Researcher: The target is a mismatch-specific DNA-glycosylase from Actinomycetes, or perhaps one domain of it. Enzymes of this kind remove mispaired bases from DNA. The binder is a 78-residue minibinder.
Target sequence: MKDILAPELDVLFCGINPGLTSAAVGLPFATRGSRWWPALHRSGFTPRVLTPAEADQLPTWGLGLTTMVRRPTARAAELTRAELLAGAAELTERVRIWRPRWLAILGVTAFRAGYERPDATVGLQDLRIGETRLWVLPNPSGLNAHYPPQRLAEEFVRLRHAADLPDRSRTT
Starting binder, our first template: MSEEEKTALRAFKLAILLKGAEQFLEWFEMELRKIKEELRRSGGAKLPETMRKFRRLLRKHDKFMGVLPEKLEEIENI
Where does the binder sit?

Modeller: On a target surface made of two parts. One is a helical stretch with Ala89, Glu90, Glu93, Arg94, Arg96, Ile97 and Trp98, followed by Arg99 in a loop. The other is loop residues Lys2, Asp3, Leu5, Ala6, Pro7 and Glu8. It is a greasy patch ringed by charge.

Two binder helices cover it. On helix 1, Phe12, Lys13 and Ile16 meet the Ala89 to Glu93 stretch, Leu17 meets Ile97, Gln23 hydrogen-bonds to Asp3, and Phe24 and Trp27 cover Pro7 and its neighbours. On helix 2, Lys60 and Lys63 sit by Glu8, Phe64 and Val67 lie against Ile97, and Glu70 and Lys71 face the arginines.

Researcher: How far can I trust the verdicts?

Modeller: As predictions only. Each call on binding is computed from a modelled interface, the structures are modelled too, and nothing here is measured.

Researcher: First candidate: p.Ala8Glu, near the start of helix 1. Should I expect it to leave binding intact, or change it?

Modeller: Binder Ala8 has no steady contact with the target. The prediction is that binding stays intact, so the template is unchanged. Glu8 of the binder finds no steady partner either, which probably explains the indifference.

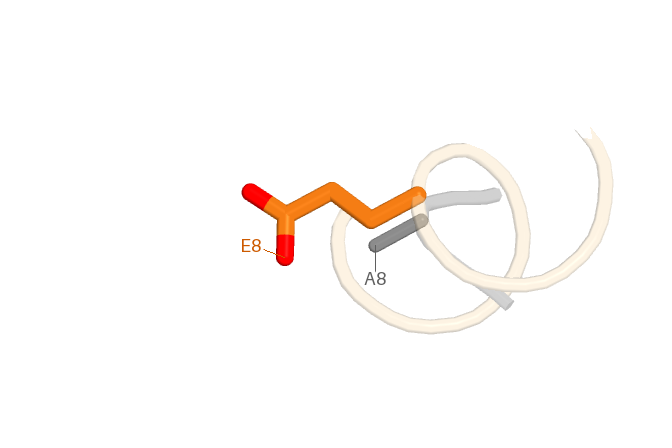
Close-up of p.Ala8Glu, with the old side chain in gray and the new one in orange; no target residue is close enough to be drawn in blue. Only one of the repeated predictions is pictured each time, with dashes for its possible hydrogen bonds; the description keeps to bonds found in a majority of the models.

Researcher: Next, p.Phe24Leu in helix 1. True or false: this candidate outperforms the template?

Modeller: Binder Phe24 lies against target Pro7 and Trp98. False: it is predicted to underperform by a wide margin, and the template stays. Leu24 keeps Trp98 but loses Pro7, although binder Phe64 shifts to touch Pro7. Leucine is smaller and not aromatic, so it likely fills this spot less well.

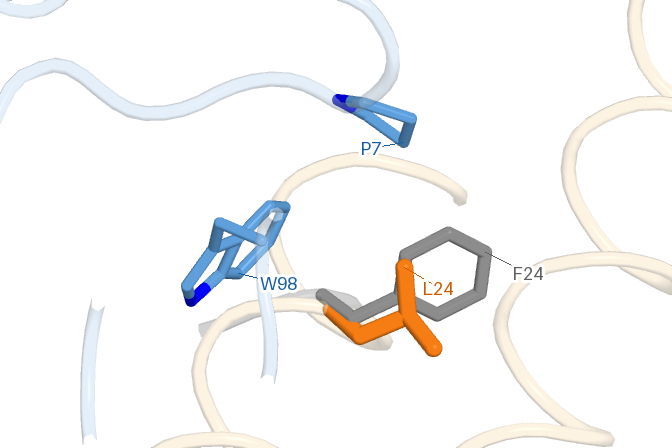
Close-up of p.Phe24Leu beside target Pro7 and Trp98.

Researcher: Now three substitutions together: p.Gly20Ala, p.Trp27Ile and p.Phe64Ile. What do they do to the strength of the complex?

Modeller: In the template, Gly20 only grazes target Trp98, Trp27 covers Ala6 and Pro7, and Phe64 rests on Ile97 and Trp98. The trio is predicted to weaken the complex severely, so it is dropped. Ala20 now reaches Ile97, Ile27 moves to Trp98 and Ile64 to Pro7. Binder Glu26 gains a salt bridge with target Lys2, but Gln23 loses its hydrogen bond to Asp3, Phe24 loses Pro7 and Lys60 loses Glu8. Two aromatic side chains are gone, a plausible cause, though this candidate cannot say which substitution matters.

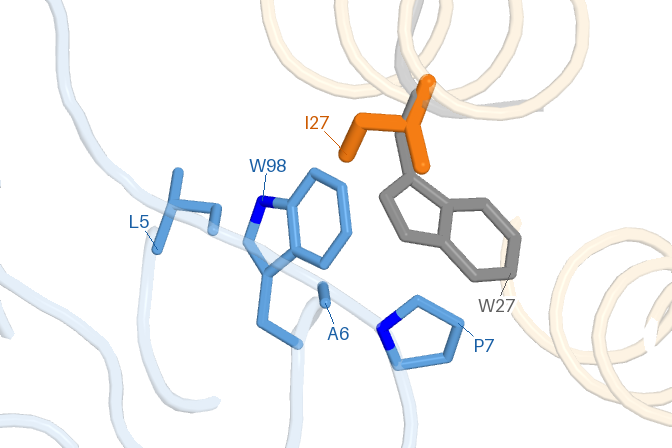
Close-up of p.Trp27Ile from the triple candidate, with target Leu5, Ala6, Pro7 and Trp98.

Researcher: Another trio: p.Gln23Glu, p.Phe24His and p.Glu70Arg. A gain or a loss for binding, in your view?

Modeller: Template Gln23 hydrogen-bonds to target Asp3, Phe24 touches Pro7 and Trp98, and Glu70 forms a salt bridge with Arg99. Seemingly a loss, and a large one by prediction; the template holds. Glu23 now puts a negative charge near Asp3, Arg70 puts a positive one near Arg99, and His24 keeps only Trp98. A new salt bridge from binder Glu26 to Lys2 doesn't make up for it. Two like-charge pairings probably hurt, but the shares can't be separated.

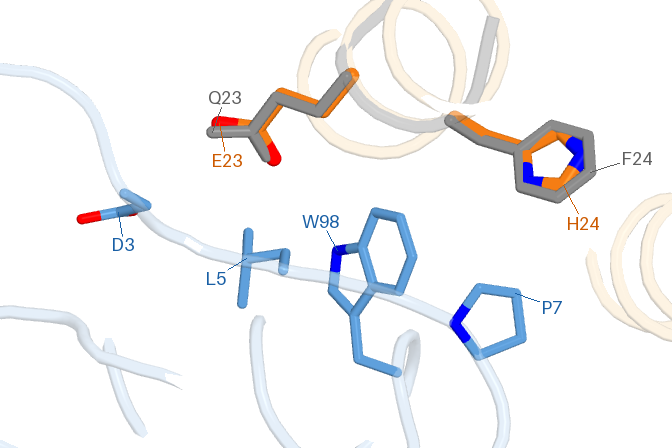
Close-up of p.Gln23Glu and p.Phe24His, with target Asp3, Leu5, Pro7 and Trp98.

Researcher: On to helix 2, with p.Lys71Pro. Is binding higher or lower afterwards?

Modeller: Lys71 lies along target Arg96, with its positive charge uncomfortably near Arg99. Binding is predicted to be lower, a plain drop, and the substitution isn't kept. Pro71 has no steady contact. Proline fits poorly within a helix, so the damage may be to the binder's own shape as much as to the interface.

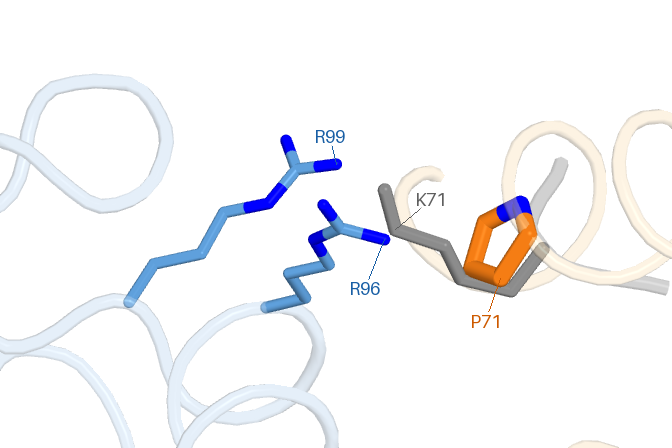
Close-up of p.Lys71Pro near target Arg96 and Arg99.

Researcher: I'm deciding whether to order p.Trp27Ile by itself. Does it bind better or worse than the template?

Modeller: Trp27 covers target Ala6 and Pro7. Worse, and by a lot, according to the prediction, so the template stands. Ile27 turns to Leu5 and Trp98 instead, while binder Phe64 picks up Pro7. Isoleucine lacks tryptophan's broad aromatic surface, and the new contacts don't appear to compensate. So this substitution alone is enough to do serious predicted harm, which bears on the earlier trio.

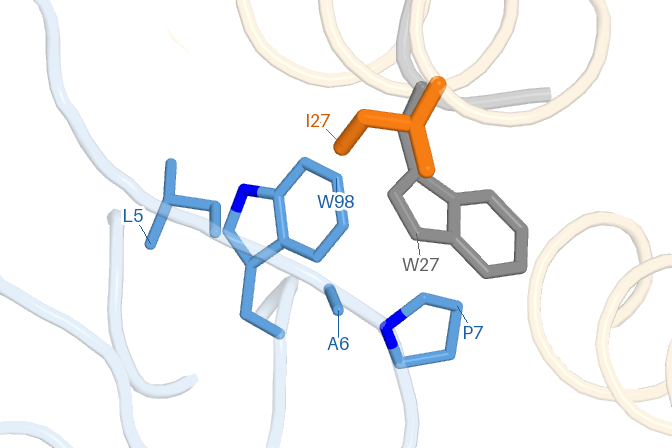
Close-up of p.Trp27Ile as a single substitution, with target Leu5, Ala6, Pro7 and Trp98.

Researcher: Back to position 71, with p.Lys71Ala. Does binding stay intact, or change?

Modeller: The lysine is the one that lies along Arg96 and crowds Arg99 with like charge. Binding is expected to stay about where it is, and the template is retained. Ala71 makes no steady contact, so losing the lysine's contact and its awkward charge together seems to cost nothing. That fits the idea that proline's trouble is proline itself.

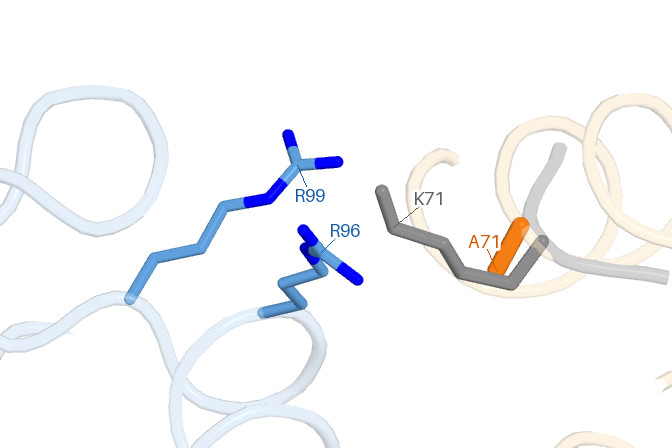
Close-up of p.Lys71Ala near target Arg96 and Arg99.

Researcher: True or false: p.Phe24Val outperforms the template?

Modeller: Phe24 is the residue touching target Pro7 and Trp98. False; the model expects it to fall far short, and the template remains. Val24 keeps Trp98 only, and binder Val67 lets go of Ile97. As with leucine, a smaller, non-aromatic side chain probably leaves the spot underfilled.

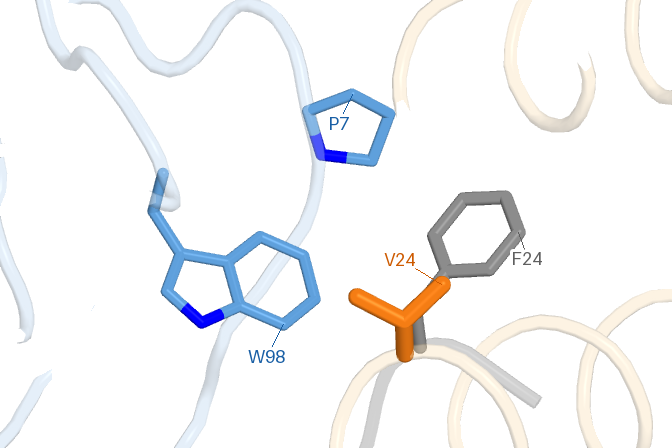
Close-up of p.Phe24Val beside target Pro7 and Trp98.

Researcher: What does p.Glu70Thr, in helix 2, do to the strength of the complex?

Modeller: Glu70 holds a salt bridge with target Arg99. Nothing notable is predicted, so the template carries on. Thr70 has no steady contact, and binder Val67 loses Ile97. The salt bridge looks dispensable, perhaps because it sits at the edge of the interface; the contacts alone don't settle why.

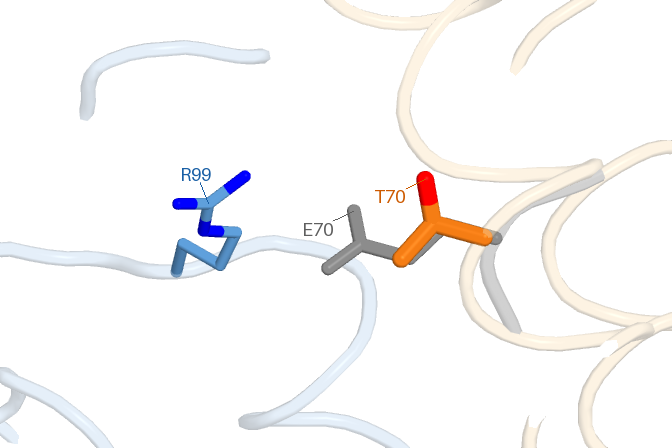
Close-up of p.Glu70Thr near target Arg99.

Researcher: And p.Trp27His: a gain or a loss?

Modeller: Trp27 rests on Ala6 and Pro7 of the target. Seemingly a loss, and the predicted drop is large; the template is kept. His27 still touches both residues, so a list of contacts misses the problem. Histidine is smaller and more polar than tryptophan, which likely makes it a weaker cover for this greasy spot.

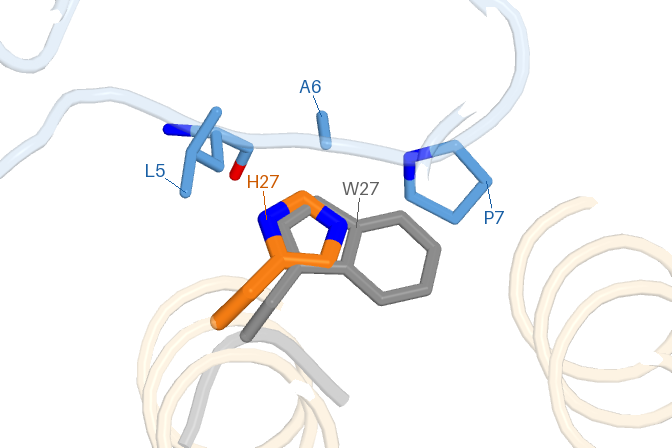
Close-up of p.Trp27His with target Leu5, Ala6 and Pro7.

Researcher: Is binding higher or lower after p.Gln23Leu?

Modeller: Gln23 makes the hydrogen bond to target Asp3. Lower, and far lower, by prediction, so the template doesn't change. Leu23 only skims Leu5 and Trp98. A greasy side chain can't replace that hydrogen bond, and leaving Asp3 without its partner is the likely cost.

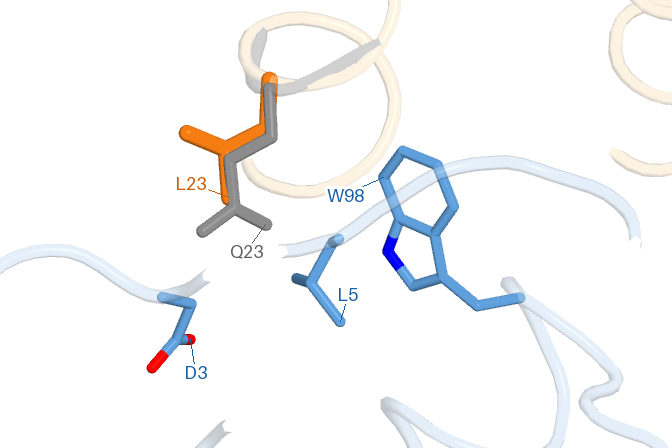
Close-up of p.Gln23Leu with target Asp3, Leu5 and Trp98.

Researcher: A trio on helix 1: p.Lys13Arg, p.Ile16Val and p.Trp27Tyr. Better or worse than the template?

Modeller: Lys13 forms a salt bridge with target Glu93 while sitting near Arg96, Ile16 touches Glu90 and Glu93, and Trp27 covers Ala6 and Pro7. Much worse, the prediction says, and the candidate is set aside. Arg13 repeats every contact of the lysine, Val16 loses Glu90, and Tyr27 keeps both of its partners. The smaller side chains at 16 and 27 may be to blame, but nothing here separates them.

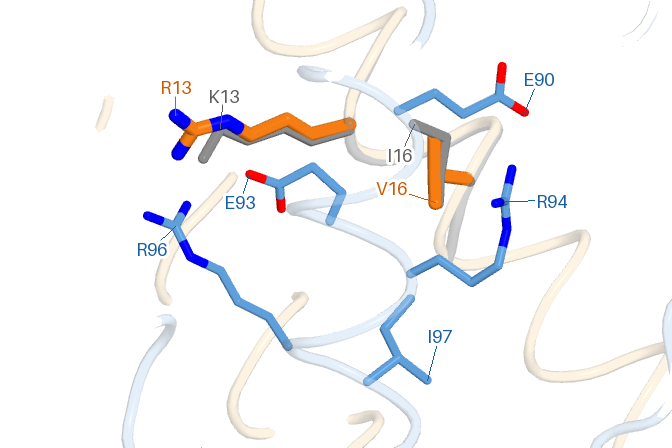
Close-up of p.Lys13Arg and p.Ile16Val with target Glu90, Glu93, Arg94, Arg96 and Ile97.

Researcher: Would p.Phe24Ile leave binding intact, or change it?

Modeller: Phe24 spans target Pro7 and Trp98. The model expects a change, strongly for the worse, and the template stays put. Ile24 holds Trp98 but not Pro7; binder Phe64 gains Pro7 and Val67 loses Ile97. It matches leucine and valine: greasiness without an aromatic ring doesn't seem to be enough.

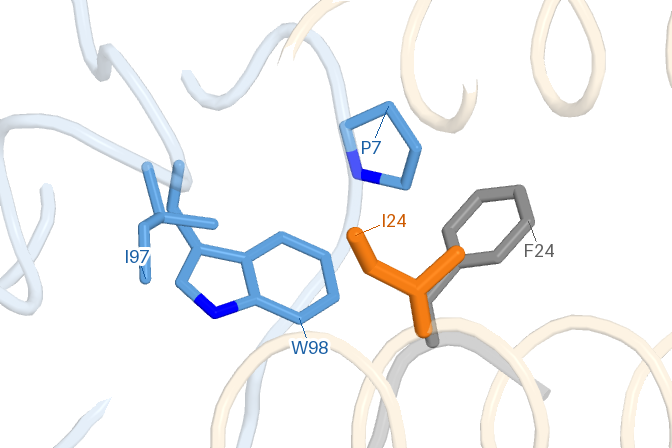
Close-up of p.Phe24Ile with target Pro7, Ile97 and Trp98.

Researcher: True or false: p.Lys13Glu, p.Ile16Glu and p.Phe24Val together outperform the template?

Modeller: Those template residues meet Glu93, then Glu90 and Glu93, then Pro7 and Trp98. False; the trio is predicted to do far worse, and the template survives. The model can't place this binder reliably, so no new contacts can be read. Two added negative charges facing target glutamates would be expected to repel, and p.Phe24Val is already predicted to be harmful alone.

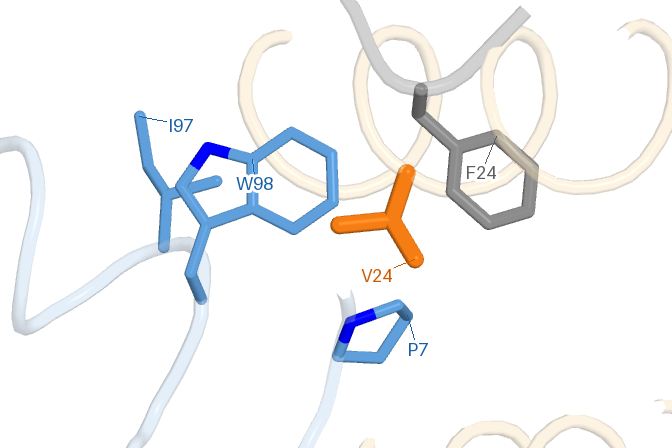
Close-up of p.Phe24Val from this triple candidate, with target Pro7, Ile97 and Trp98.

Researcher: Position 71 again, now p.Lys71Gln. What happens to the strength of the complex?

Modeller: Lys71 lies along Arg96, its charge close to Arg99. The substitution is predicted to strengthen the complex, so Gln71 enters the template. The glutamine only lightly brushes Arg96 and Arg99. It removes a positive charge beside two arginines while staying polar, which may help; since alanine also removes the charge without gain, charge can't be the whole story.

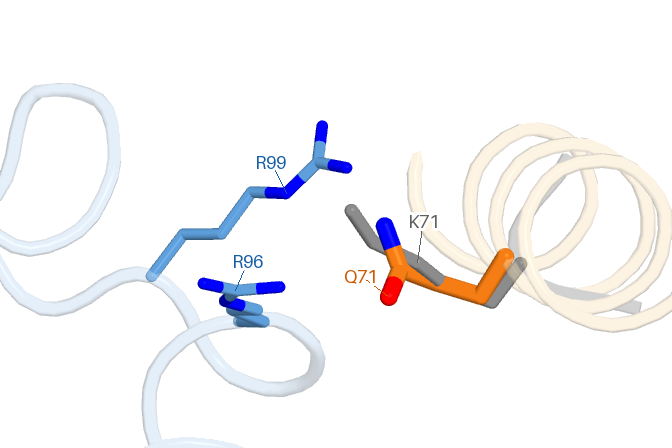
Close-up of p.Lys71Gln near target Arg96 and Arg99.

Researcher: With Gln71 in place, p.Gly20Ser on helix 1: a gain or a loss?

Modeller: Gly20 has only a glancing contact with target Trp98. Seemingly a gain, by a clear predicted margin, and Ser20 joins the template. Serine touches both Ile97 and Trp98 and adds a hydrogen bond to Trp98. A small polar side chain seems to fit where glycine offers almost nothing.

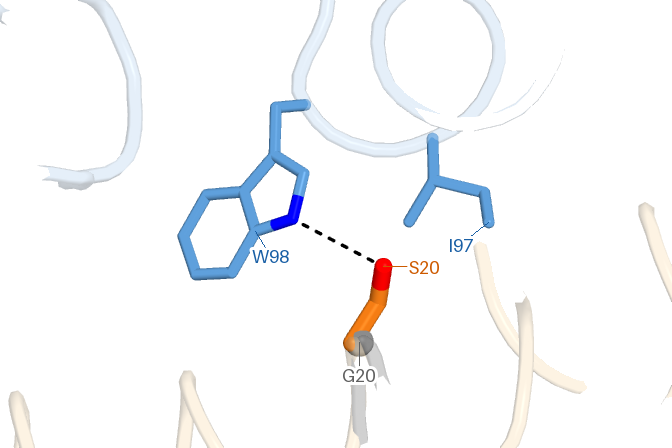
Close-up of p.Gly20Ser with target Ile97 and Trp98.

Researcher: Is binding higher or lower after p.Phe24Trp?

Modeller: Phe24 touches Pro7 and Trp98 in this template too. Lower, with a large predicted fall, so the template keeps its phenylalanine. Trp24 still meets both residues and binder Lys60 gains Pro7, but Gln23 loses its contact with Trp98. Tryptophan is aromatic but bulkier, so it is probably too big for the space.

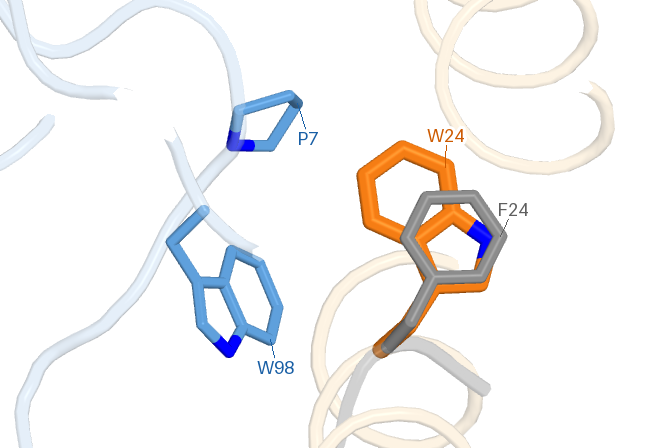
Close-up of p.Phe24Trp beside target Pro7 and Trp98.

Researcher: Last trio: p.Lys13Arg, p.Lys36Ala and p.Pro69Ala. Better or worse than the template?

Modeller: Lys13 has its salt bridge with Glu93 and its nearness to Arg96; Lys36 and Pro69 have no steady target contact. Better, by prediction, and all three substitutions are carried forward. Arg13 keeps the lysine's contacts, Ala36 and Ala69 still touch nothing steadily, and binder Lys60 gains Pro7. The contacts barely explain the improvement. Replacing a proline in helix 2 may steady the binder, but no single substitution can take the credit.

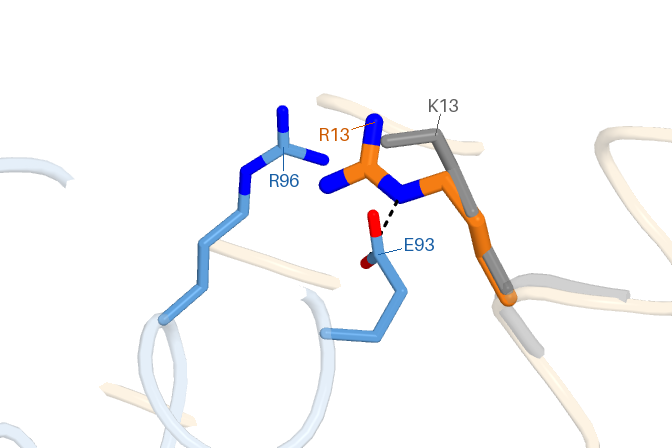
Close-up of p.Lys13Arg with target Glu93 and Arg96.

Researcher: So which design finishes best?

Modeller: This last one, carrying Arg13, Ser20, Ala36, Ala69 and Gln71. It is predicted to bind far better than the starting design, with a confidently modelled interface.
Final binder sequence: MSEEEKTALRAFRLAILLKSAEQFLEWFEMELRKIAEELRRSGGAKLPETMRKFRRLLRKHDKFMGVLAEQLEEIENI

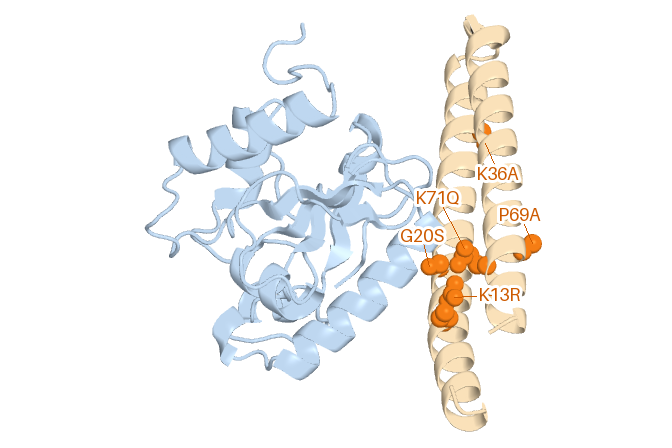
The whole final complex, with the target in pale blue, the binder in pale orange and the side chains that differ from the start as orange spheres.

Researcher: What does this target want from a binder?

Modeller: The predictions favor an aromatic, polar and charged pattern along helix 1. Position 24 needs phenylalanine against Pro7 and Trp98: leucine, isoleucine and valine appear too small, tryptophan too large. Position 27 wants tryptophan over Ala6 and Pro7; isoleucine and histidine each fail alone, and tyrosine fails in company. Position 23 wants glutamine for Asp3. Leucine loses that bond, and glutamate, seen only in a group, brings like charge.

Position 20 favors a small polar serine at Ile97 and Trp98. Position 13 should probably stay positive to pair with Glu93; arginine appears in both a failing and a winning group, so its own effect is unknown. Ile16 and Phe64 make greasy contacts worth keeping, though they are never tested alone.

On helix 2, position 71 favors glutamine, tolerates alanine and suffers from proline. The salt bridge from Glu70 to Arg99 seems optional. Above all, avoid trimming the aromatic residues at 24 and 27, avoid placing negative charge by Asp3, Glu90 or Glu93, and don't assume that a preserved contact means preserved binding.